The target is a bacterial iron-sulfur cluster assembly accessory protein: MNITLTDDAATRLRTLLENEGEDACIRIRETKIGAACKARIVLVLSIDEREDEDVEEEAGALPFVINSDLVDQYGEAFSVSLDGMKVPVVVAEG

The starting binder is a nanobody (VHH) of 122 residues: QVQLQESGGGSVQPGGSLTLSCAASGYTISKNIMGWFRQAPGKENEGVAAIWPSGGDTTYADSVKGRFTISRDNAKDTVYLRMNSLKPEDTAIYYCASIDLSRGNISGFKYWGQGTQVTVSS

A model of the two together, with the target as the first chain:
Amino acid sequence: MNITLTDDAATRLRTLLENEGEDACIRIRETKIGAACKARIVLVLSIDEREDEDVEEEAGALPFVINSDLVDQYGEAFSVSLDGMKVPVVVAEG
Amino acid sequence: QVQLQESGGGSVQPGGSLTLSCAASGYTISKNIMGWFRQAPGKENEGVAAIWPSGGDTTYADSVKGRFTISRDNAKDTVYLRMNSLKPEDTAIYYCASIDLSRGNISGFKYWGQGTQVTVSS
Repeated sequence: MNITLTDDAATRLRTLLENEGEDACIRIRETKIGAACKARIVLVLSIDEREDEDVEEEAGALPFVINSDLVDQYGEAFSVSLDGMKVPVVVAEG
Repeated sequence: QVQLQESGGGSVQPGGSLTLSCAASGYTISKNIMGWFRQAPGKENEGVAAIWPSGGDTTYADSVKGRFTISRDNAKDTVYLRMNSLKPEDTAIYYCASIDLSRGNISGFKYWGQGTQVTVSS
């Protein structure tokens, strides 16, 4: 897994993890948004703990995890940055 | 059942002001990132402002910075968007949305209101 992480996103994410336990990781996962007939699947970030099937990568001294099935689906390259409202976002690069 | 309901939309002349409200029910917003989004006709949904739970940290899109102010009242589970110096390009449906940090989420606005129309025209 290869995480491209912007400096401002790293700072924001590090602050979020400071209030969590030492086992906390940043998880890349899918979520569904919108009504069922117009539902759109997007990648999001959450705070979670490592699981047996995870792929792990450290970026900006932050531990990132993703289920191996999602790596098979989205590839190994991801970009993590802040959006225009300074909220963290993740995008698969391919 | 989480619900977000916007109110306060309407028609106003350029240079006018409006304040939008977003009331949450079914949960408390004290540990949520709250955001306002807007969608103008024929355009993509755009983030307008966000407010973080701790310290009231706020961020704004460049197009509204200095004119719009986001605020929250956690006791009332309500978030506000005060819009000053309104321009015709601010015409849009405005949506309230939230990320529930207490469940570990740190991106992806999951809960959305139904929207309130703001129209700025002479």

The site spans a helix carrying target Arg12 and Leu16, strand residues including Ile26 and Leu45 to Ile47, and the stretch from Asp83 to Val90. Numbering runs sequentially along each chain, without an antibody scheme. All structures and outcomes here come from computational prediction, not measurement.

Each step edits the template, meaning the best design so far, and is compared with it. Edited residues always belong to the nanobody, whose binding loops are CDR1, CDR2 and CDR3.

## Step 1

Problem: What does Trp52→Gln + Thr59→Met + Ser107→Met do across CDR2 and CDR3?

Solution: The variant is predicted to bind far more weakly. In the template, Trp52 rests on target Arg12 and Val87, while Thr59 and Ser107 hydrogen-bond to the target backbone at Met85 and Leu45, respectively. The variant has no reliable pose, and blame cannot be divided among the edits.

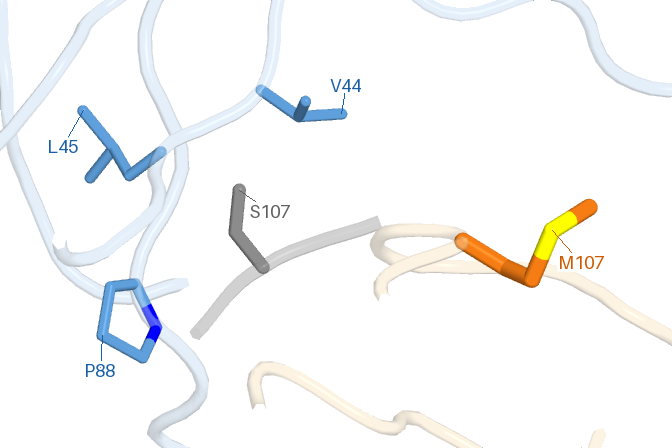
Ser107→Met, overlaid on the template's pose near target Val44, Leu45 and Pro88, with the old side chain gray, the new one orange and target residues blue. Here and below, any dashes link polar atoms that lie close in one sampled model; the text counts only contacts that most of the models share.

## Step 2

Problem: How does Trp52→Ile fare alone in CDR2?

Solution: Predicted affinity is lower, and the binder's placement becomes uncertain. Isoleucine is still hydrophobic, but probably cannot span target Arg12 and Val87 as the broad tryptophan ring does.

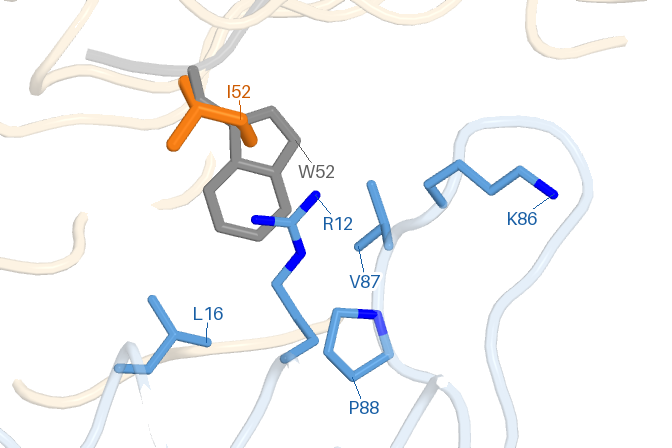
Trp52→Ile near target Arg12, Leu16 and Val87.

## Step 3

Problem: What follows from Ile106→Leu in CDR3?

Solution: The modelled interaction gets stronger, and this becomes the template. Leucine keeps isoleucine's packing against target Leu16, Leu45, Ser46 and Ile47, along with its backbone hydrogen bond to Leu45, and also reaches Ile26. Branching farther from the backbone seems to suit this hydrophobic pocket.

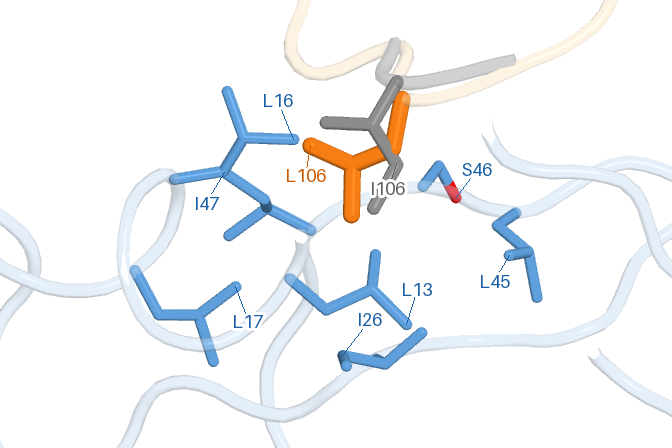
Ile106→Leu among target Leu16, Ile26, Leu45 and Ile47.

## Step 4

Problem: What about Leu106→His at the same position?

Solution: Predicted affinity is much lower, and no dependable pose emerges. Histidine's polar ring would probably lack hydrogen-bond partners among the target's leucines and isoleucines.

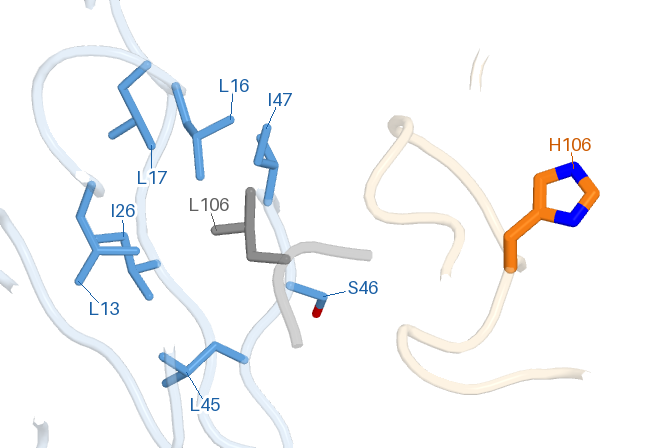
Leu106→His, overlaid on the template's pose among target Leu16, Ile26 and Leu45.

## Step 5

Problem: How does Ile99→Asn, early in CDR3, affect the design?

Solution: The modelled interaction gets far weaker, with no trustworthy pose. Ile99 only grazes target Val87, so its contacts do not explain so large a loss. Its hydrophobic bulk may help support the loop.

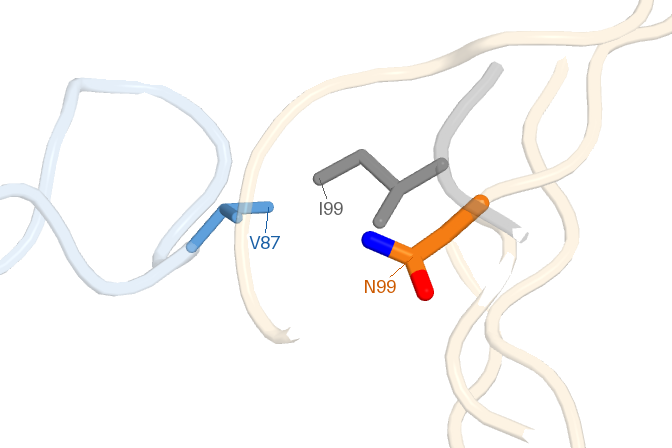
Ile99→Asn beside target Val87.

## Step 6

Problem: What comes of Asp57→Asn + Thr59→Ser + Leu106→Tyr, in CDR2 and CDR3?

Solution: This combination is predicted to bind much more weakly and cannot be placed reliably. Asparagine lacks the charge for Asp57's salt bridge to target Arg12, serine offers less packing surface to target Met85 and Lys86, and tyrosine may overfill leucine's pocket. Any of these could contribute.

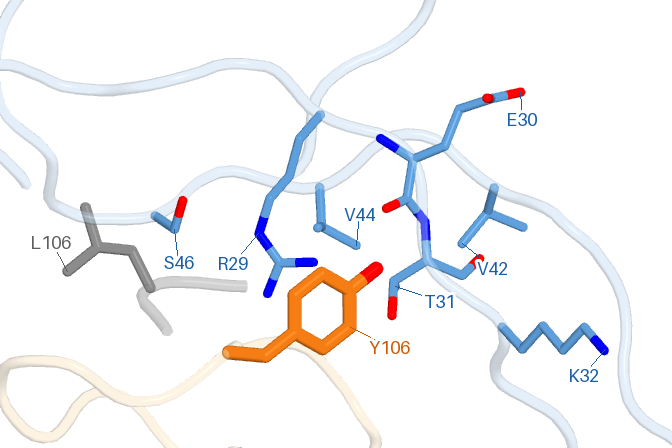
Leu106→Tyr, overlaid on the template's pose, with target Arg29, Thr31, Val44 and Ser46.

## Step 7

Problem: Where does Leu106→Gln leave CDR3?

Solution: Predicted affinity falls sharply, and the pose is unresolved. Glutamine is near leucine in size but ends in a polar amide. Together with histidine, it suggests that the pocket around target Leu16 and Ile26 disfavors polar groups.

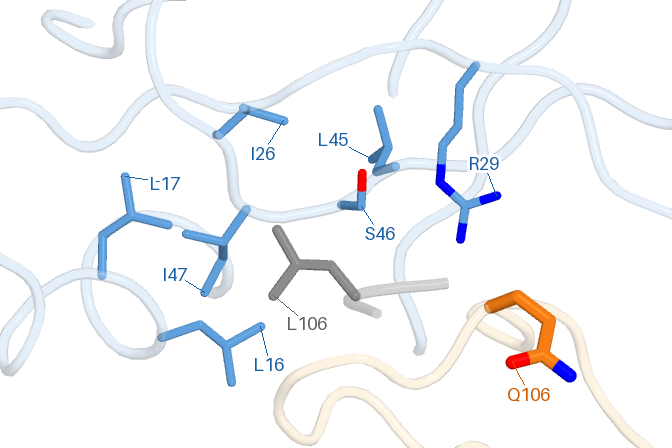
Leu106→Gln, overlaid on the template's pose near target Leu16, Ile26 and Ile47.

## Step 8

Problem: What is the effect of Leu106→Ile + Phe109→Tyr + Lys110→Gly, all in CDR3?

Solution: The modelled interaction gets much weaker. Ile106 still occupies the pocket, even touching target Leu13 and Pro88, though Ser107 loses Pro88. Phe109's packing on target Met85 and Val87 gives way to glancing tyrosine contacts with target Ile33 and Val87, and Gly110 loses lysine's faint contacts. Isoleucine already trailed leucine in step 3, but each edit's share here is unknown.

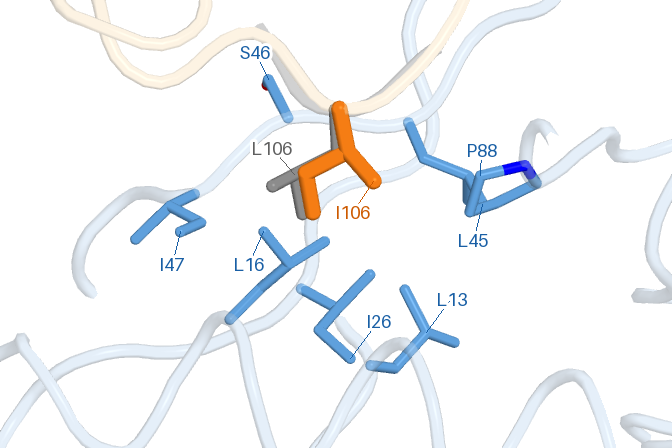
Leu106→Ile among target Leu13, Leu16, Ile26 and Pro88.

## Step 9

Problem: How does CDR3 respond to Ile99→Ser + Asn105→Thr + Phe109→Tyr?

Solution: The variant is predicted to bind more weakly. Ser99 loses target Val87, Tyr109 only brushes the patch phenylalanine covered, and binder Leu106 and Ser107 lose target Ile26 and Pro88. Thr105 keeps asparagine's hydrogen bond to target Arg29, while binder Asp100 gains a salt bridge there and a hydrogen bond to target Thr31. These polar gains apparently cannot repay the lost packing.

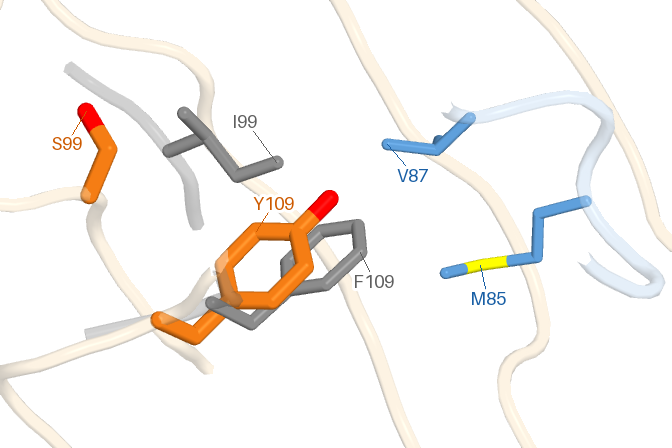
Phe109→Tyr + Ile99→Ser near target Met85 and Val87.

## Step 10

Problem: Does Ala50→Gly in CDR2 make a difference?

Solution: Predicted affinity is lower. Alanine's methyl group sits against target Met85, which glycine hardly reaches. Even this small piece of hydrophobic surface seems to count.

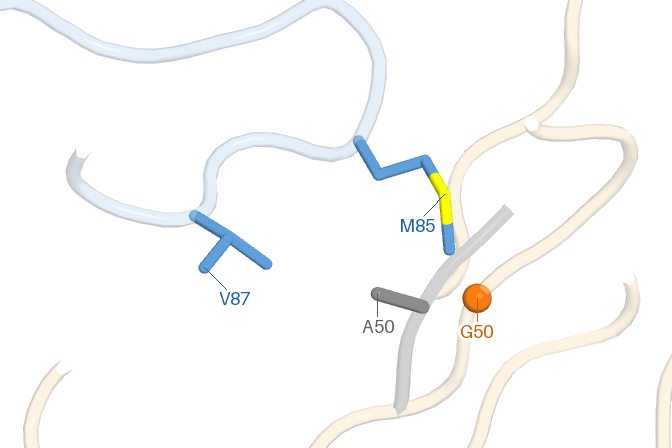
Ala50→Gly near target Met85 and Val87.

## Step 11

Problem: What does Lys110→Ile do late in CDR3?

Solution: The design is predicted to bind more tightly and becomes the template. Lysine skims target Lys32, Ile33 and Gly34, whereas isoleucine skims only target Ile33. Such light contacts explain little, though removing a positive charge near Lys32 and offering a nonpolar neighbor to Ile33 may help.

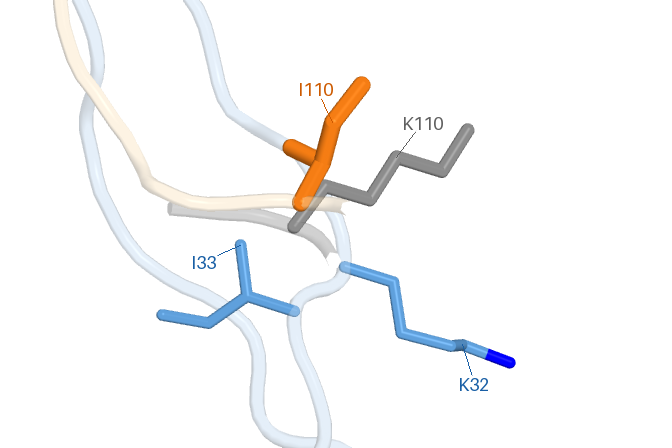
Lys110→Ile beside target Lys32 and Ile33.

## Step 12

Problem: What happens with Asp57→Leu + Gly104→Asp + Phe109→Leu, spanning CDR2 and CDR3?

Solution: The modelled interaction gets far weaker, leaving no credible pose. The edits remove the charge paired with target Arg12, add a side chain where glycine's backbone bonds to target Ile47, and take the aromatic ring off target Met85 and Val87. Their effects cannot be separated.

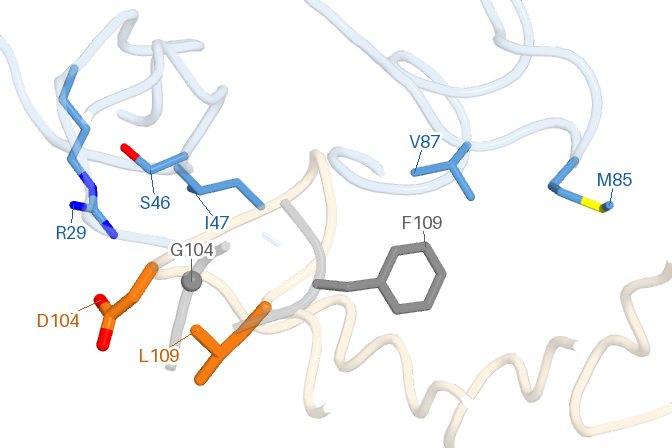
Gly104→Asp + Phe109→Leu with target Arg29, Ile47, Met85 and Val87.

## Step 13

Problem: How does Asn105→Asp in CDR3 turn out?

Solution: Predicted affinity is lower, although the hydrogen bond to target Arg29 becomes a salt bridge. Binder Arg103 now also lies close to Arg29, and repulsion between these positive charges may outweigh the new pairing.

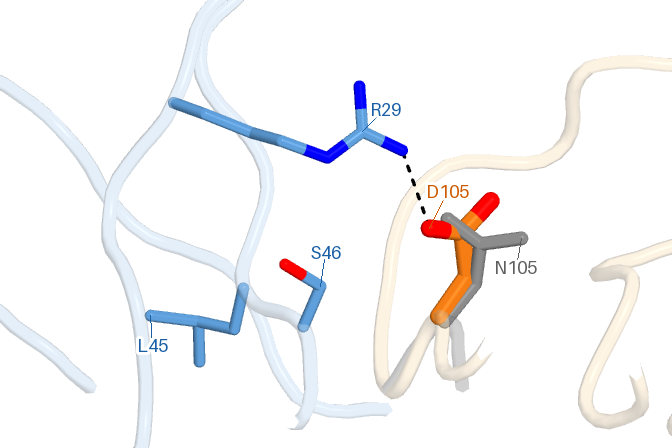
Asn105→Asp near target Arg29, Leu45 and Ser46.

## Step 14

Problem: What does Asp57→Glu change in CDR2?

Solution: The modelled interaction gets stronger, so the edit joins the template. Both acids form a salt bridge with target Arg12, and binder Ser107 now also packs against target Leu45. Glutamate's extra carbon may let the bridge form while the nanobody settles more comfortably.

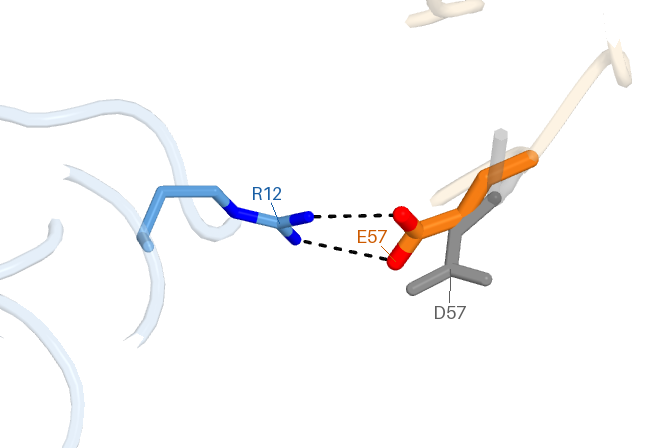
Asp57→Glu beside target Arg12.

## Step 15

Problem: What results from Asn105→Ser in CDR3?

Solution: The variant is predicted to bind more weakly. Serine loses the hydrogen bond to target Arg29, probably because it is too short, and only brushes Arg29, Leu45 and Ser46. Binder Trp52 also trades contact with target Leu16 for Lys86.

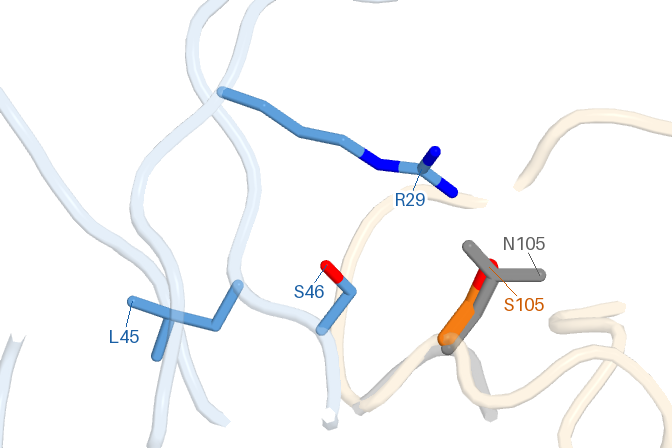
Asn105→Ser near target Arg29, Leu45 and Ser46.

## Step 16

Problem: What is the outcome of Ile29→Val in CDR1?

Solution: Predicted affinity is essentially unchanged, and the template stays. Neither side chain makes lasting contact with the target, consistent with a neutral swap.

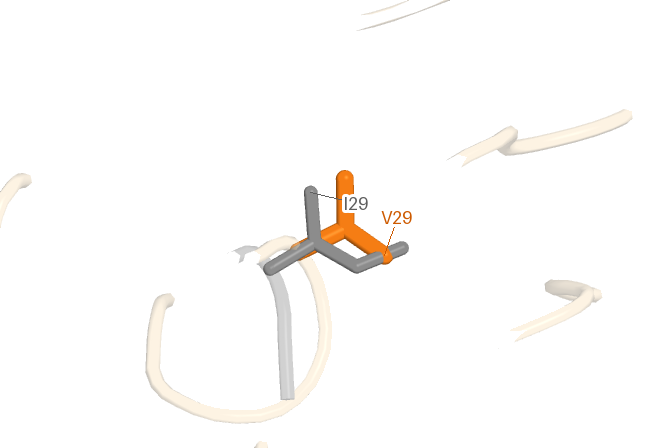
Ile29→Val, with no target residue close enough to draw.

## Step 17

Problem: How does Ile29→Val + Ile99→Met + Phe109→Trp fare across CDR1 and CDR3?

Solution: This design is predicted to bind more tightly, and all three edits enter the template. Met99 packs against target Val87, which isoleucine only grazed. Trp109 keeps the contacts with target Met85 and Val87 and adds a hydrogen bond to target Asp83. The binder's own Ile33 gains Val87 as its Trp52 loses it, while framework Phe37 leaves Met85 and Thr59 loses its hydrogen bond there. Val29 was neutral alone and remains out of contact, so the gain probably comes from one or both CDR3 edits.

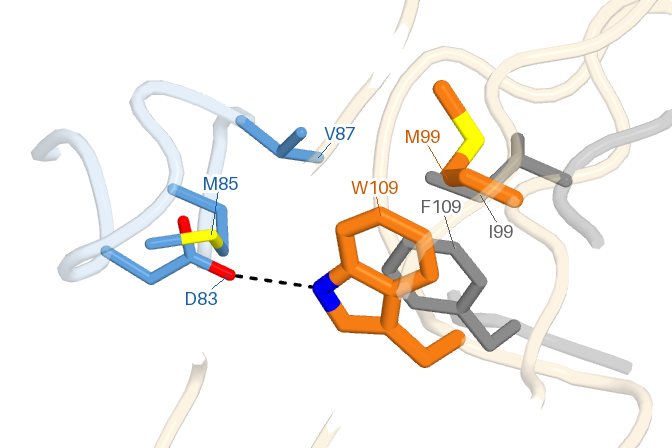
Phe109→Trp + Ile99→Met with target Asp83, Met85 and Val87.

## Step 18

Problem: What does Gly104→Ser do within CDR3?

Solution: Predicted affinity is far lower. Position 104 exchanges its backbone hydrogen bond to target Ile47 for one to Arg29. Binder Arg103 takes over at Ile47 and forms a salt bridge with target Glu20, but Leu106 loses target Ile26 and Ser107 loses its backbone pairing with target Leu45. Glycine's flexibility probably allows a loop shape that serine disturbs.

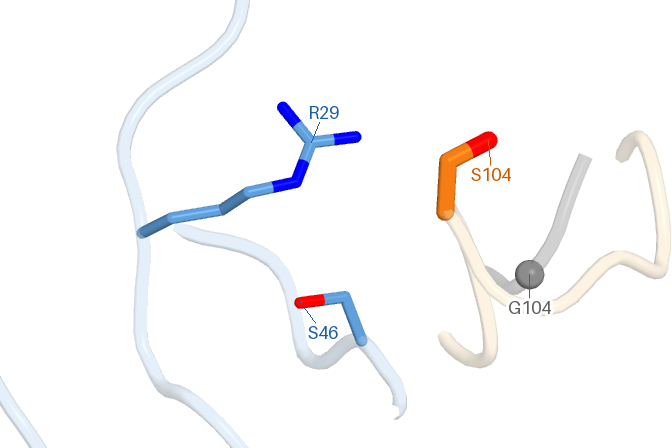
Gly104→Ser near target Arg29 and Ser46.

## Step 19

Problem: What follows from Glu57→Val in CDR2?

Solution: The modelled interaction gets weaker. Short and uncharged, valine loses the salt bridge to target Arg12 and finds no stable contact in its place.

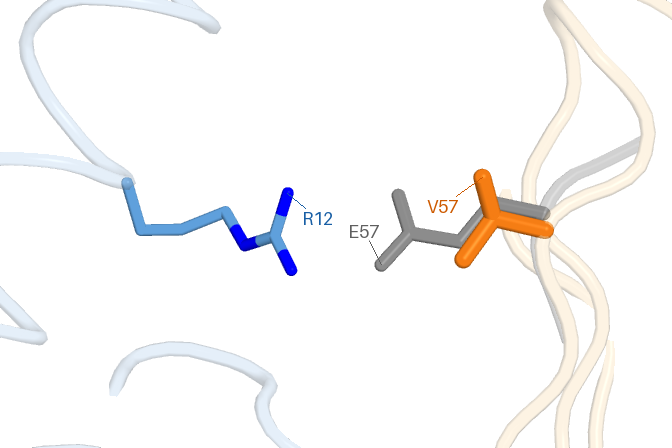
Glu57→Val near target Arg12.

## The resulting design

The best design is the template from step 17, carrying Ile29→Val + Asp57→Glu + Ile99→Met + Ile106→Leu + Phe109→Trp + Lys110→Ile. It is predicted to bind far more tightly than the starting nanobody, with a confidently modelled interface.

Its sequence is: QVQLQESGGGSVQPGGSLTLSCAASGYTVSKNIMGWFRQAPGKENEGVAAIWPSGGETTYADSVKGRFTISRDNAKDTVYLRMNSLKPEDTAIYYCASMDLSRGNLSGWIYWGQGTQVTVSS

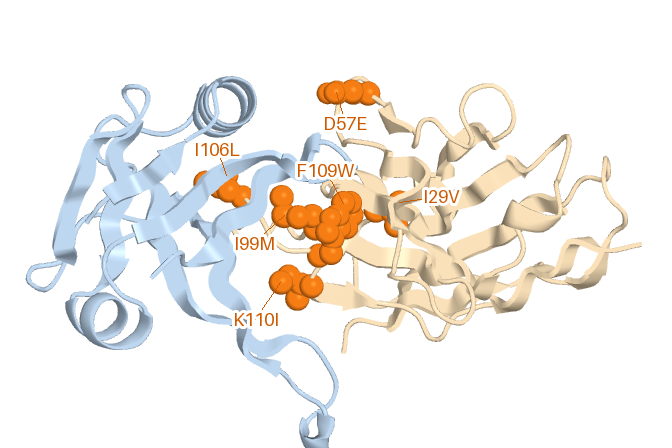
The whole final complex, with the target pale blue, the binder pale orange and side chains that differ from the start as orange spheres.

## What this target wants

The predictions favor a CDR3 that pairs with the target backbone, through Gly104 at Ile47 and through Leu106 and Ser107 at Leu45. Position 106 does best with leucine, which fills the pocket lined by target Leu13, Leu16, Ile26 and Ile47.

Target Met85 and Val87 form another hydrophobic patch, covered by binder Ile33, Ala50, Thr59, Met99 and Trp109, the last also hydrogen-bonding to target Asp83. Methionine and tryptophan are supported only as a pair. Nearby, isoleucine is favored over lysine at binder position 110, against target Ile33. At target Arg12, the predictions prefer the broad ring of Trp52 and an acid at position 57, glutamate over aspartate.

They disfavor polar side chains at binder positions 99 and 106, smaller ones at 50 and 52, serine at 104, and aspartate or serine in place of Asn105. Both variants with tyrosine at 109 also fare worse, though alongside other edits. A new salt bridge appears to be a poor trade when it brings like charges together or loosens the packing and backbone pairing of CDR3.